How does a binder grip an oily patch surrounded by charge? This site, on a response regulator from Paracoccaceae, sets leucine, isoleucine and methionine side chains among aspartates, glutamates and arginines. Covering nonpolar surface is generally favorable, but any charge buried along with it needs a partner in place of water.

Target sequence: MTPADPAPPADERPLVLVVEDDLILGMTLVDDLEEAGFAVAGPARSVAEAIRLLAHQRPQAALLDIDLRGETSFPVARALHAQSVPFAFVSGNPPSSLPPEFETAMLLEKPVSPLLLATALEKLMQG

The starting design, a helical minibinder of 93 residues: QRLENISNAEFVALVLQHPEIAKRLQDDYREEEEELLEILREDEDDDSEDAEEKRKEAKKEMKKLRRKFRRQFIRAVEAEERRRRRRRRRRRR

Modelled complex:
């Protein structure tokens, strides 16, 4: 047997993009995700940084804070949608409504427990 | 030390309750973190053992920095709560 396709590395934890501009909250979320068994791309602190990460990495899901200092994460959500990457919004002060294009998007309220993070991501990745 | 034992959910709740304290401390954290991120970006495509060890050390230092900042934030919150209690007692007298 000739190995035409090498097996992927044994520890292929699902890769999750995290977009959060608050440094403290972002690093705490990364810590919780890694303990729950996910690999993390980020935290990205701006739309531009998140788009750069998407250009170099292929996350299986994403968690987006809605408010990034001075801008919203909606352009990242559009880019994720265009790439068929499922995502949830995360917010400490959730808005009463999202733009029409994201009305059915999953929205998690901070603080999000590690169990809720894992459950939400598994649901997103199922389709 | 026992401050290290609060959950991440409890810590986030404190940050949301004290955004001005969080903002004051974030600039120092961001500066120290950026130094570590430059190490990670500098060799991000390099698969050599030396580059991997540098990235592992930078990630380890990142976790230490986060723990240090967490302690500093909690101490600042506790100090502010002590000041508020003292002001309330003085005003009632």
């Amino acid at each position: 047997m000739t190995p035409a396709d090498p097996a992927p590395p044994a520890d292929e934890r699902p890769l999750v993009l995290v977009v959060e501009d608050d440094l403290i909250l972002g690093m705490t979320l990364v810590d919780d995700l890694e303990e729950a068994g996910f690999a993390v791309a980020g935290p990205a602190r701006s739309v531009a940084e998140a788009i750069r990460l998407l250009a170099h990495q292929r996350p299986q899901a994403a968690l987006l804070d809605i408010d990034l200092r001075g801008e919203t994460s909606f352009p990242v959500a559009r880019a994720l949608h265009a790439q068929s990457v499922p995502f949830a919004f995360v917010s400490g002060n959730p808005p009463s409504s999202l733009p029409p294009e994201f009305e059915t998007a999953m929205l998690l309220e901070k603080p999000v427990s590690p169990l809720l993070l894992a459950t939400a991501l598994e649901k997103l990745m199922q389709g | 030390q026992r401050l290290e034992n609060i959950s991440n959910a409890e810590f986030v709740a404190l940050v949301l309750q004290h955004p001005e304290i969080a903002k004051r401390l974030q600039d120092d954290y961001r500066e120290e973190e950026e130094e570590l991120l430059e190490i990670l970006r500098e060799d991000e495509d390099d698969d050599s053992e030396d580059a991997e060890e540098k990235r592992k050390e930078a990630k380890k230092e990142m976790k230490k920095l986060r723990r240090k900042f967490r302690r500093q934030f909690i101490r600042a919150v506790e100090a502010e709560e002590r000041r508020r209690r003292r002001r309330r007692r003085r005003r009632r007298r």

All structures and binding effects here are computed predictions, not measurements. Each variant is made from, and compared with, the best design so far, called the template.

## Variant 1: Q26M

Problem: Assess whether Q26M is likely to gain or lose affinity for the target.

Solution: Likely neither; predicted affinity holds, and the template stays. In the binder's second helix, Gln26 rests against target Ile24, whereas methionine meets neighboring Leu23. Trading one nonpolar contact for another seems to be an even exchange.

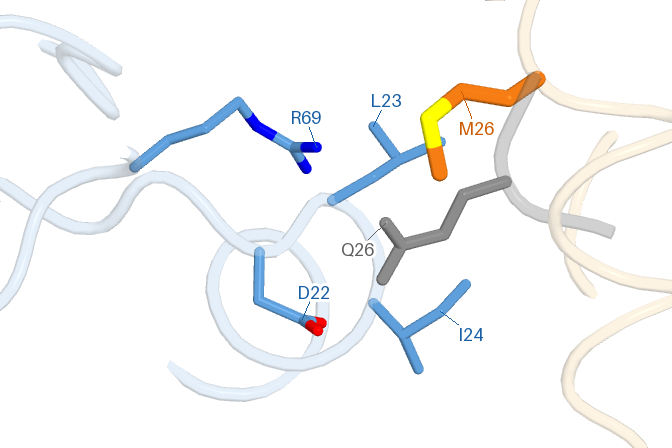
Q26M, with the old side chain gray, the new one orange, and target Asp22, Leu23 and Ile24 blue. Here and below, any dashes link polar atoms that lie close in one sampled model; the discussion ignores those that don't recur across predictions.

## Variant 2: A9L/R30W

Problem: If you try A9L/R30W, what outcome for binding do you anticipate?

Solution: Essentially no predicted change, so neither is kept. In the first helix, Ala9 only grazes target Pro111, while leucine covers Pro111, Val112 and Ser113. Tryptophan keeps binder Arg30's contact with target Leu23 and removes a positive charge near target Arg45 and Arg69. However, binder Glu33 loses its salt bridge to Arg45, perhaps offsetting these gains.

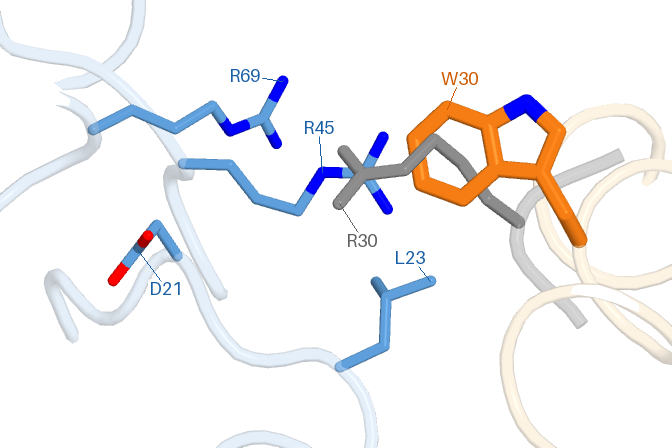
R30W near target Leu23, Arg45 and Arg69.

## Variant 3: V12L/Y29F

Problem: True or false: V12L/Y29F is predicted to bind less well than the template.

Solution: True, and the pair is dropped. Binder Val12 nestles among target Leu25, Thr28 and Pro111, and binder Tyr29 lies against target Leu23 and Met27. The variant cannot be placed reliably on the target. Leucine may crowd its niche, or the tyrosine hydroxyl may matter.

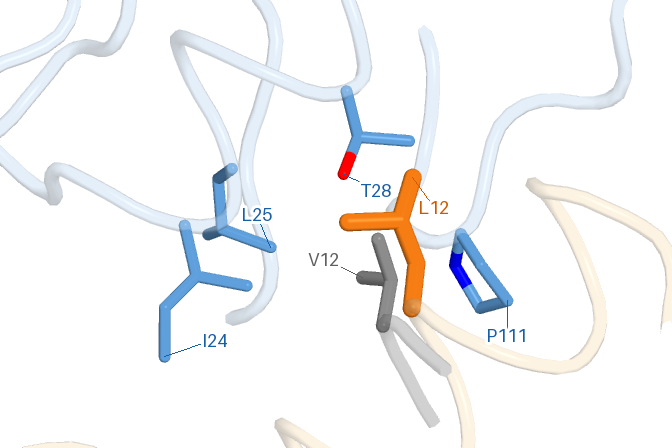
V12L among target Leu25, Thr28 and Pro111.

## Variant 4: V15M

Problem: Where does V15M land relative to the template?

Solution: Above it in predicted binding, so it becomes the template. Both side chains reach from the first helix to target Ile24 and Leu25, but the longer, flexible methionine may fit them more closely. Elsewhere, binder Ala13, Leu16 and Leu37 gain contacts with target Pro111, Lys110 and Leu23, respectively, although the salt bridge from binder Glu33 disappears.

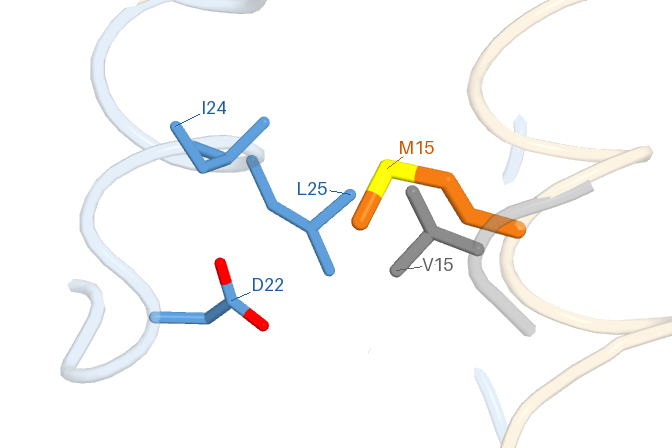
V15M beside target Ile24 and Leu25.

## Variant 5: N8Y

Problem: Is N8Y likely to gain or lose affinity?

Solution: It is predicted to lose a great deal and is discarded. In the first helix, Asn8 touches target Thr28 and hydrogen-bonds to target Asp31 and Asp32. With tyrosine, no dependable complex emerges. A bulky ring probably cannot reproduce the compact amide's bonds to both carboxylates.

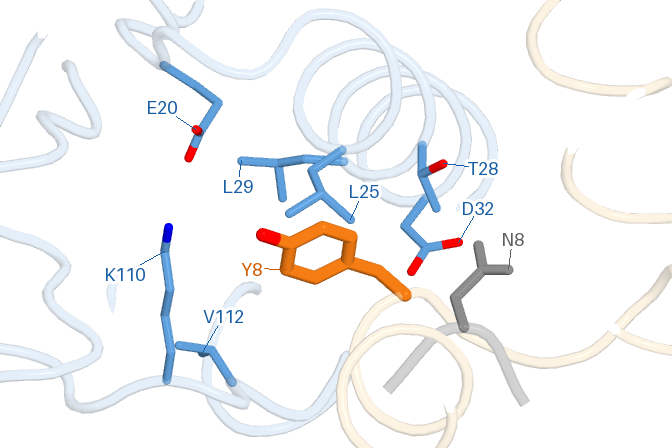
N8Y near target Thr28, Leu29 and Asp32.

## Variant 6: V12S/Q26V

Problem: What would you expect V12S/Q26V to do to binding?

Solution: A steep decline is predicted, with the binder's placement uncertain, so the template stands. Serine offers less nonpolar surface to target Leu25 and Pro111, and valine cannot make the hydrogen bond that binder Gln26 now donates to target Asp22. Either loss could be responsible.

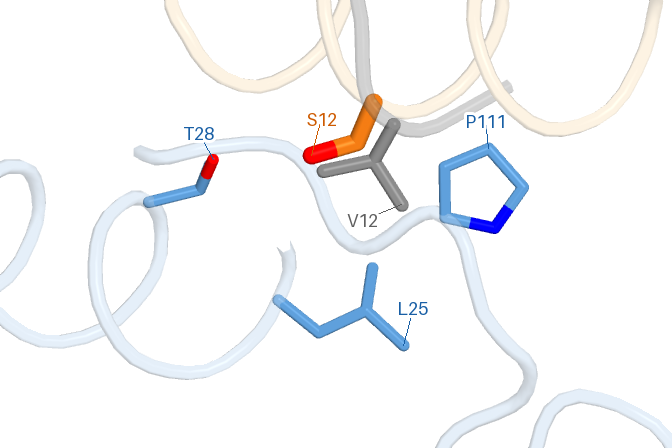
V12S among target Leu25, Thr28 and Pro111.

## Variant 7: N8H/E33I

Problem: True or false: with N8H/E33I, predicted binding falls short of the template's.

Solution: True, and neither is kept. The template's Asn8 bonds to target Asp31 and Asp32, and its Glu33 leans on target Leu23; the variant's contacts are unresolved. Histidine can donate hydrogen bonds, but perhaps not with asparagine's geometry. Its effect cannot be separated from the isoleucine's.

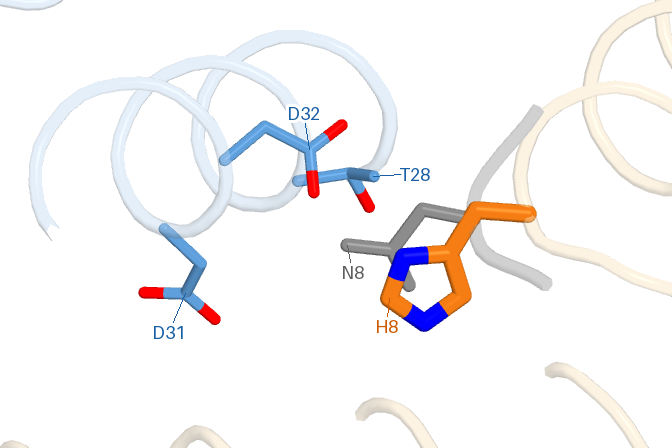
N8H beside target Thr28, Asp31 and Asp32.

## Variant 8: M15H/R41D

Problem: Where does M15H/R41D stand against the template?

Solution: On par in predicted binding, so the template remains. Binder His15 keeps methionine's contact with target Leu25 but loses Ile24. In the second helix, Arg41 pairs with target Glu49; aspartate instead pairs with target Arg52 while sitting near Glu49's like charge. Having both charges nearby may let the target accommodate the reversal.

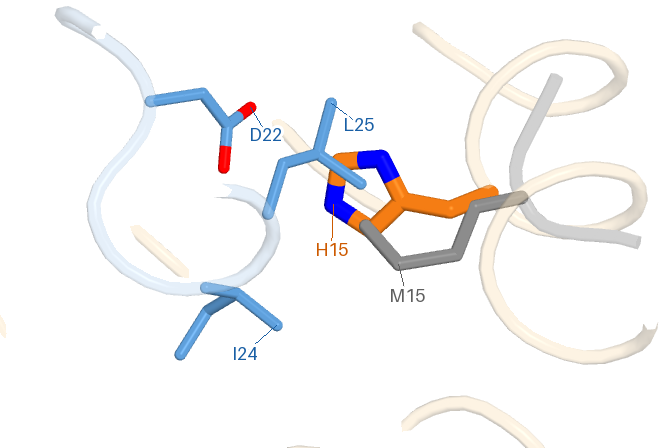
M15H near target Asp22, Ile24 and Leu25.

## Variant 9: L16Y

Problem: Assess whether L16Y is likely to raise or lower affinity.

Solution: It lowers predicted affinity and is set aside. Binder Leu16 lies against target Lys110, whereas the tyrosine variant has no trustworthy position. The larger ring may fit poorly, though no contacts confirm this.

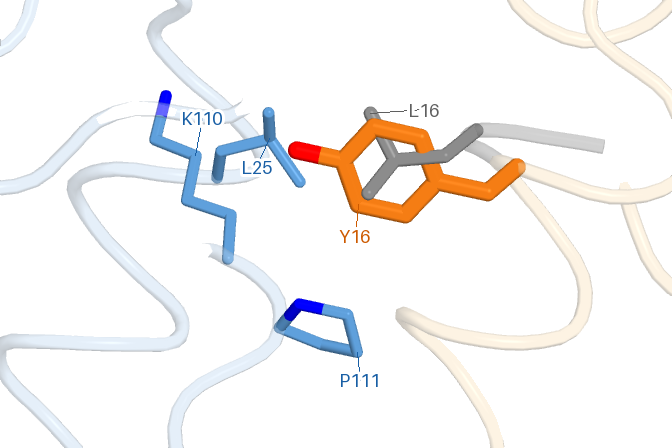
L16Y near target Leu25, Lys110 and Pro111.

## Variant 10: Q26Y/L37D

Problem: If you introduce Q26Y/L37D, how should binding respond?

Solution: With a large predicted decline, so both are dropped. In the template's second helix, Gln26 bonds to target Asp22, and Leu37 covers target Leu23 and Arg45. The variant yields no credible bound arrangement. Aspartate against a leucine is plausibly costly, but tyrosine's bulk could also interfere.

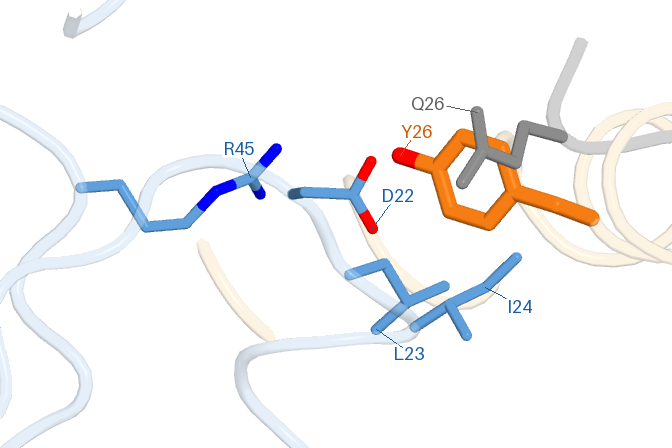
Q26Y beside target Asp22, Leu23 and Ile24.

## Variant 11: R66E

Problem: True or false: with R66E, the binder is no longer expected to match the template.

Solution: True; it is predicted to bind far less well and is rejected. In the third helix, Arg66 lies along target Met27 and forms a salt bridge with target Asp31. The variant's placement is uncertain, but glutamate would bring a negative charge toward Asp31, suggesting repulsion.

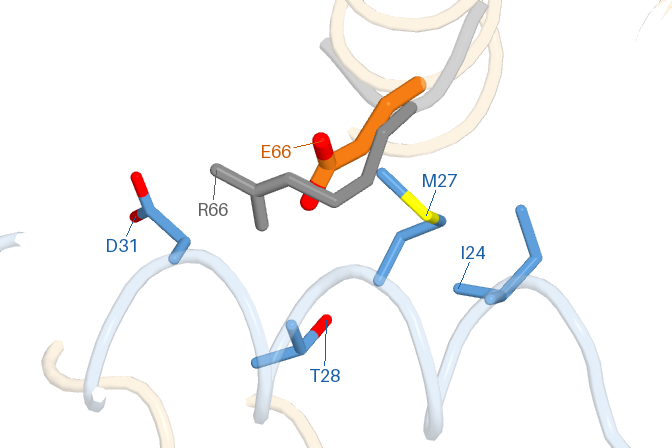
R66E, overlaid on the template's pose, with target Met27, Thr28 and Asp31.

## Variant 12: A13L/M62Q

Problem: Where does A13L/M62Q land relative to the template?

Solution: Level with it in predicted binding; neither carries forward. Binder Leu13 touches target Pro111 just as alanine does. In the third helix, Met62 contacts target Leu23 and Met27, while glutamine only brushes Met27. Either these replacements matter little or their effects cancel.

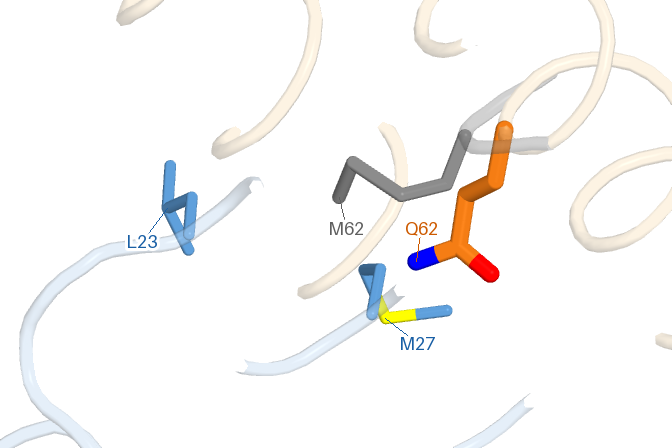
M62Q near target Leu23 and Met27.

## Variant 13: R30E/L37Y

Problem: Judge whether R30E/L37Y is likely to gain or lose affinity.

Solution: It gains predicted affinity, and both replacements enter the template. Binder Tyr37 retains leucine's packing against target Leu23 and Arg45, adding hydrogen bonds to target Glu49 and the backbone of Pro43. Neither residue at binder position 30 makes a lasting contact. Tyrosine offers the more visible explanation, but glutamate might help through longer-range attraction to the target's arginines.

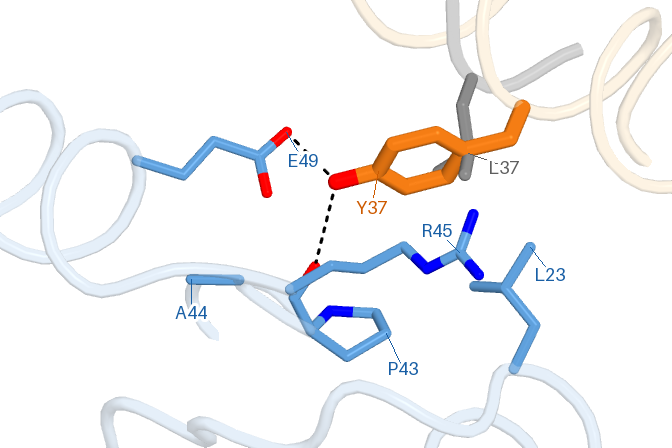
L37Y among target Leu23, Pro43, Arg45 and Glu49.

## Variant 14: F69L

Problem: What outcome for binding do you anticipate from F69L?

Solution: A sharp predicted decline, so phenylalanine stays. In the third helix, Phe69 presses on target Ile24. Leucine touches both Ile24 and Leu23, while binder Gln26 shifts its hydrogen bond from target Asp22 to the backbone of Asp21. These contacts do not explain so large a loss; the ring's shape may support the surrounding interface.

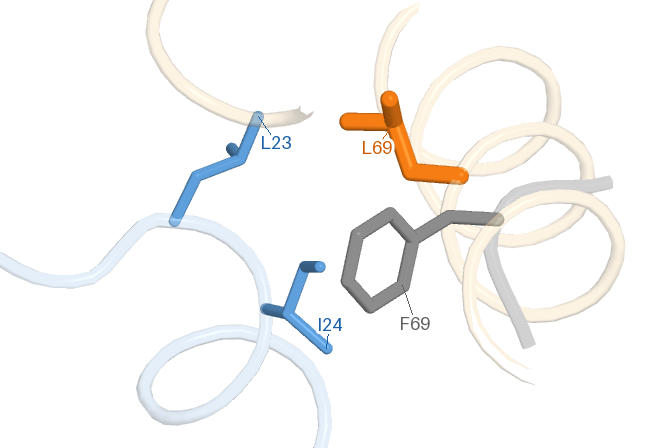
F69L beside target Leu23 and Ile24.

## Variant 15: F11L/R66F

Problem: True or false: F11L/R66F weakens predicted binding.

Solution: False; it is predicted to bind better and becomes the template. Binder Phe66 gives up arginine's salt bridge but spreads across target Ile24, Met27, Thr28 and Asp31. Binder Leu11 leaves Ile24, which Phe11 contacts, and just skims Thr28. The new ring may take over the old one's role, although neither replacement is tested alone. Binder Asn8 and Glu33 also regain bonds to target Asp31 and Arg45, respectively.

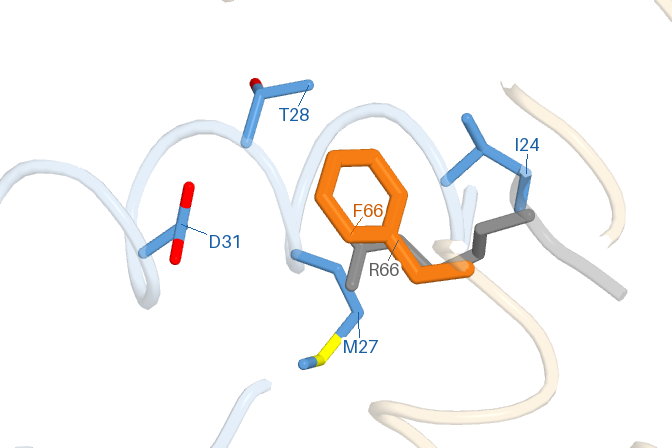
R66F with target Ile24, Met27, Thr28 and Asp31.

## Variant 16: N8F/E34K

Problem: Where would you place N8F/E34K against the template?

Solution: Far below it in predicted binding, with no reliable complex, so both are discarded. Phenylalanine cannot supply binder Asn8's hydrogen bonds to target Asp31 and Asp32. Lysine puts a positive charge where binder Glu34 pairs with target Arg45. Both plausibly contribute.

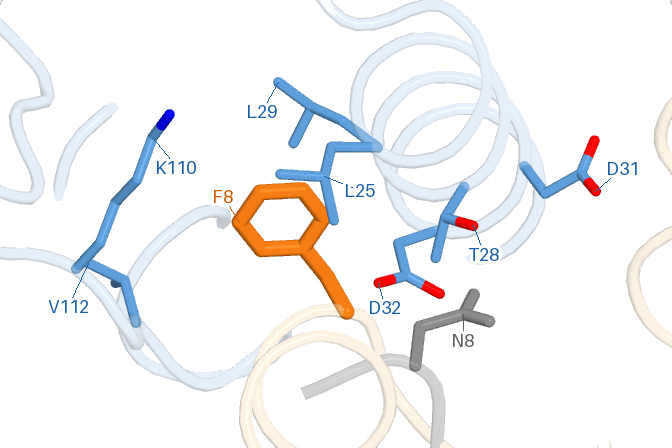
N8F near target Thr28, Asp31 and Asp32.

## Variant 17: E44F/M62S

Problem: Is E44F/M62S likely to gain or lose affinity?

Solution: It is predicted to lose affinity, leaving the template unchanged. In a binder loop, Glu44 forms a salt bridge with target Arg52; phenylalanine only packs against Arg52 and Leu53. Binder position 62 makes marginal contact before and after. The lost charge pair may matter, as may a looser first helix, where Val12 leaves target Thr28 and Pro111, and Met15 leaves target Leu25.

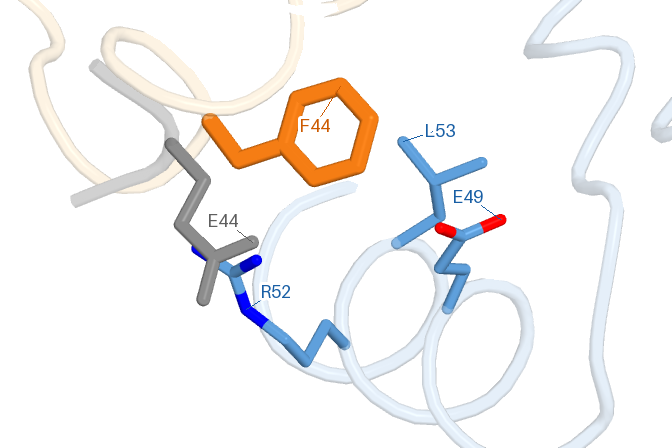
E44F near target Glu49, Arg52 and Leu53.

## Variant 18: K59L/F69Y

Problem: If you try K59L/F69Y, what happens to binding?

Solution: A decline is predicted, and neither is kept. Binder Lys59 scarcely reaches target Val40 and Gly42, and leucine makes no consistent contact. Binder Tyr69 meets target Ile24 as phenylalanine does. The contacts leave the decline unexplained, though burying a hydroxyl could carry a cost.

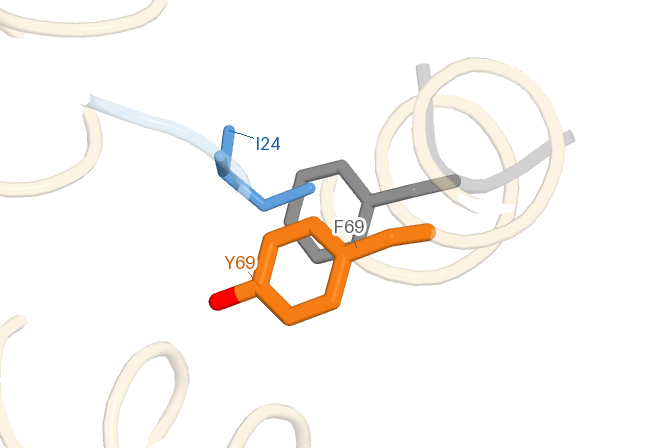
F69Y beside target Ile24.

## What this target wants

The best design is variant 15, which carries F11L/V15M/R30E/L37Y/R66F. It is predicted to bind far better than the start, and its interface is modelled with confidence.

Its sequence: QRLENISNAELVALMLQHPEIAKRLQDDYEEEEEELYEILREDEDDDSEDAEEKRKEAKKEMKKLFRKFRRQFIRAVEAEERRRRRRRRRRRR

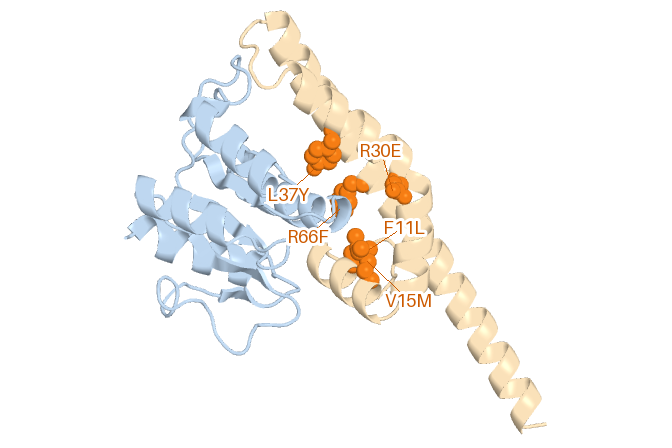
The final complex, with the target pale blue, the binder pale orange, and side chains that differ from the start as orange spheres.

The predictions favor close-fitting nonpolar cover for target Leu23, Ile24, Leu25 and Met27. The binder supplies it with a compact valine at 12, a flexible methionine at 15, and phenylalanines at 66 (alongside Leu11) and 69. Binder Tyr37, introduced with Glu30, combines packing with a hydrogen bond to the target backbone.

Around this center, they favor matched polar partners: binder Asn8 for target Asp31 and Asp32, binder Gln26 for target Asp22, binder Glu33 and Glu34 for target Arg45, and binder Glu44 for target Arg52.

In the binder, they argue against rings at 8, tyrosine at 16, glutamate at 66 and leucine at 69. Less directly, paired replacements caution against altering Val12, putting aspartate at 37, adding a hydroxyl at 69, or removing the acids that face the target's arginines.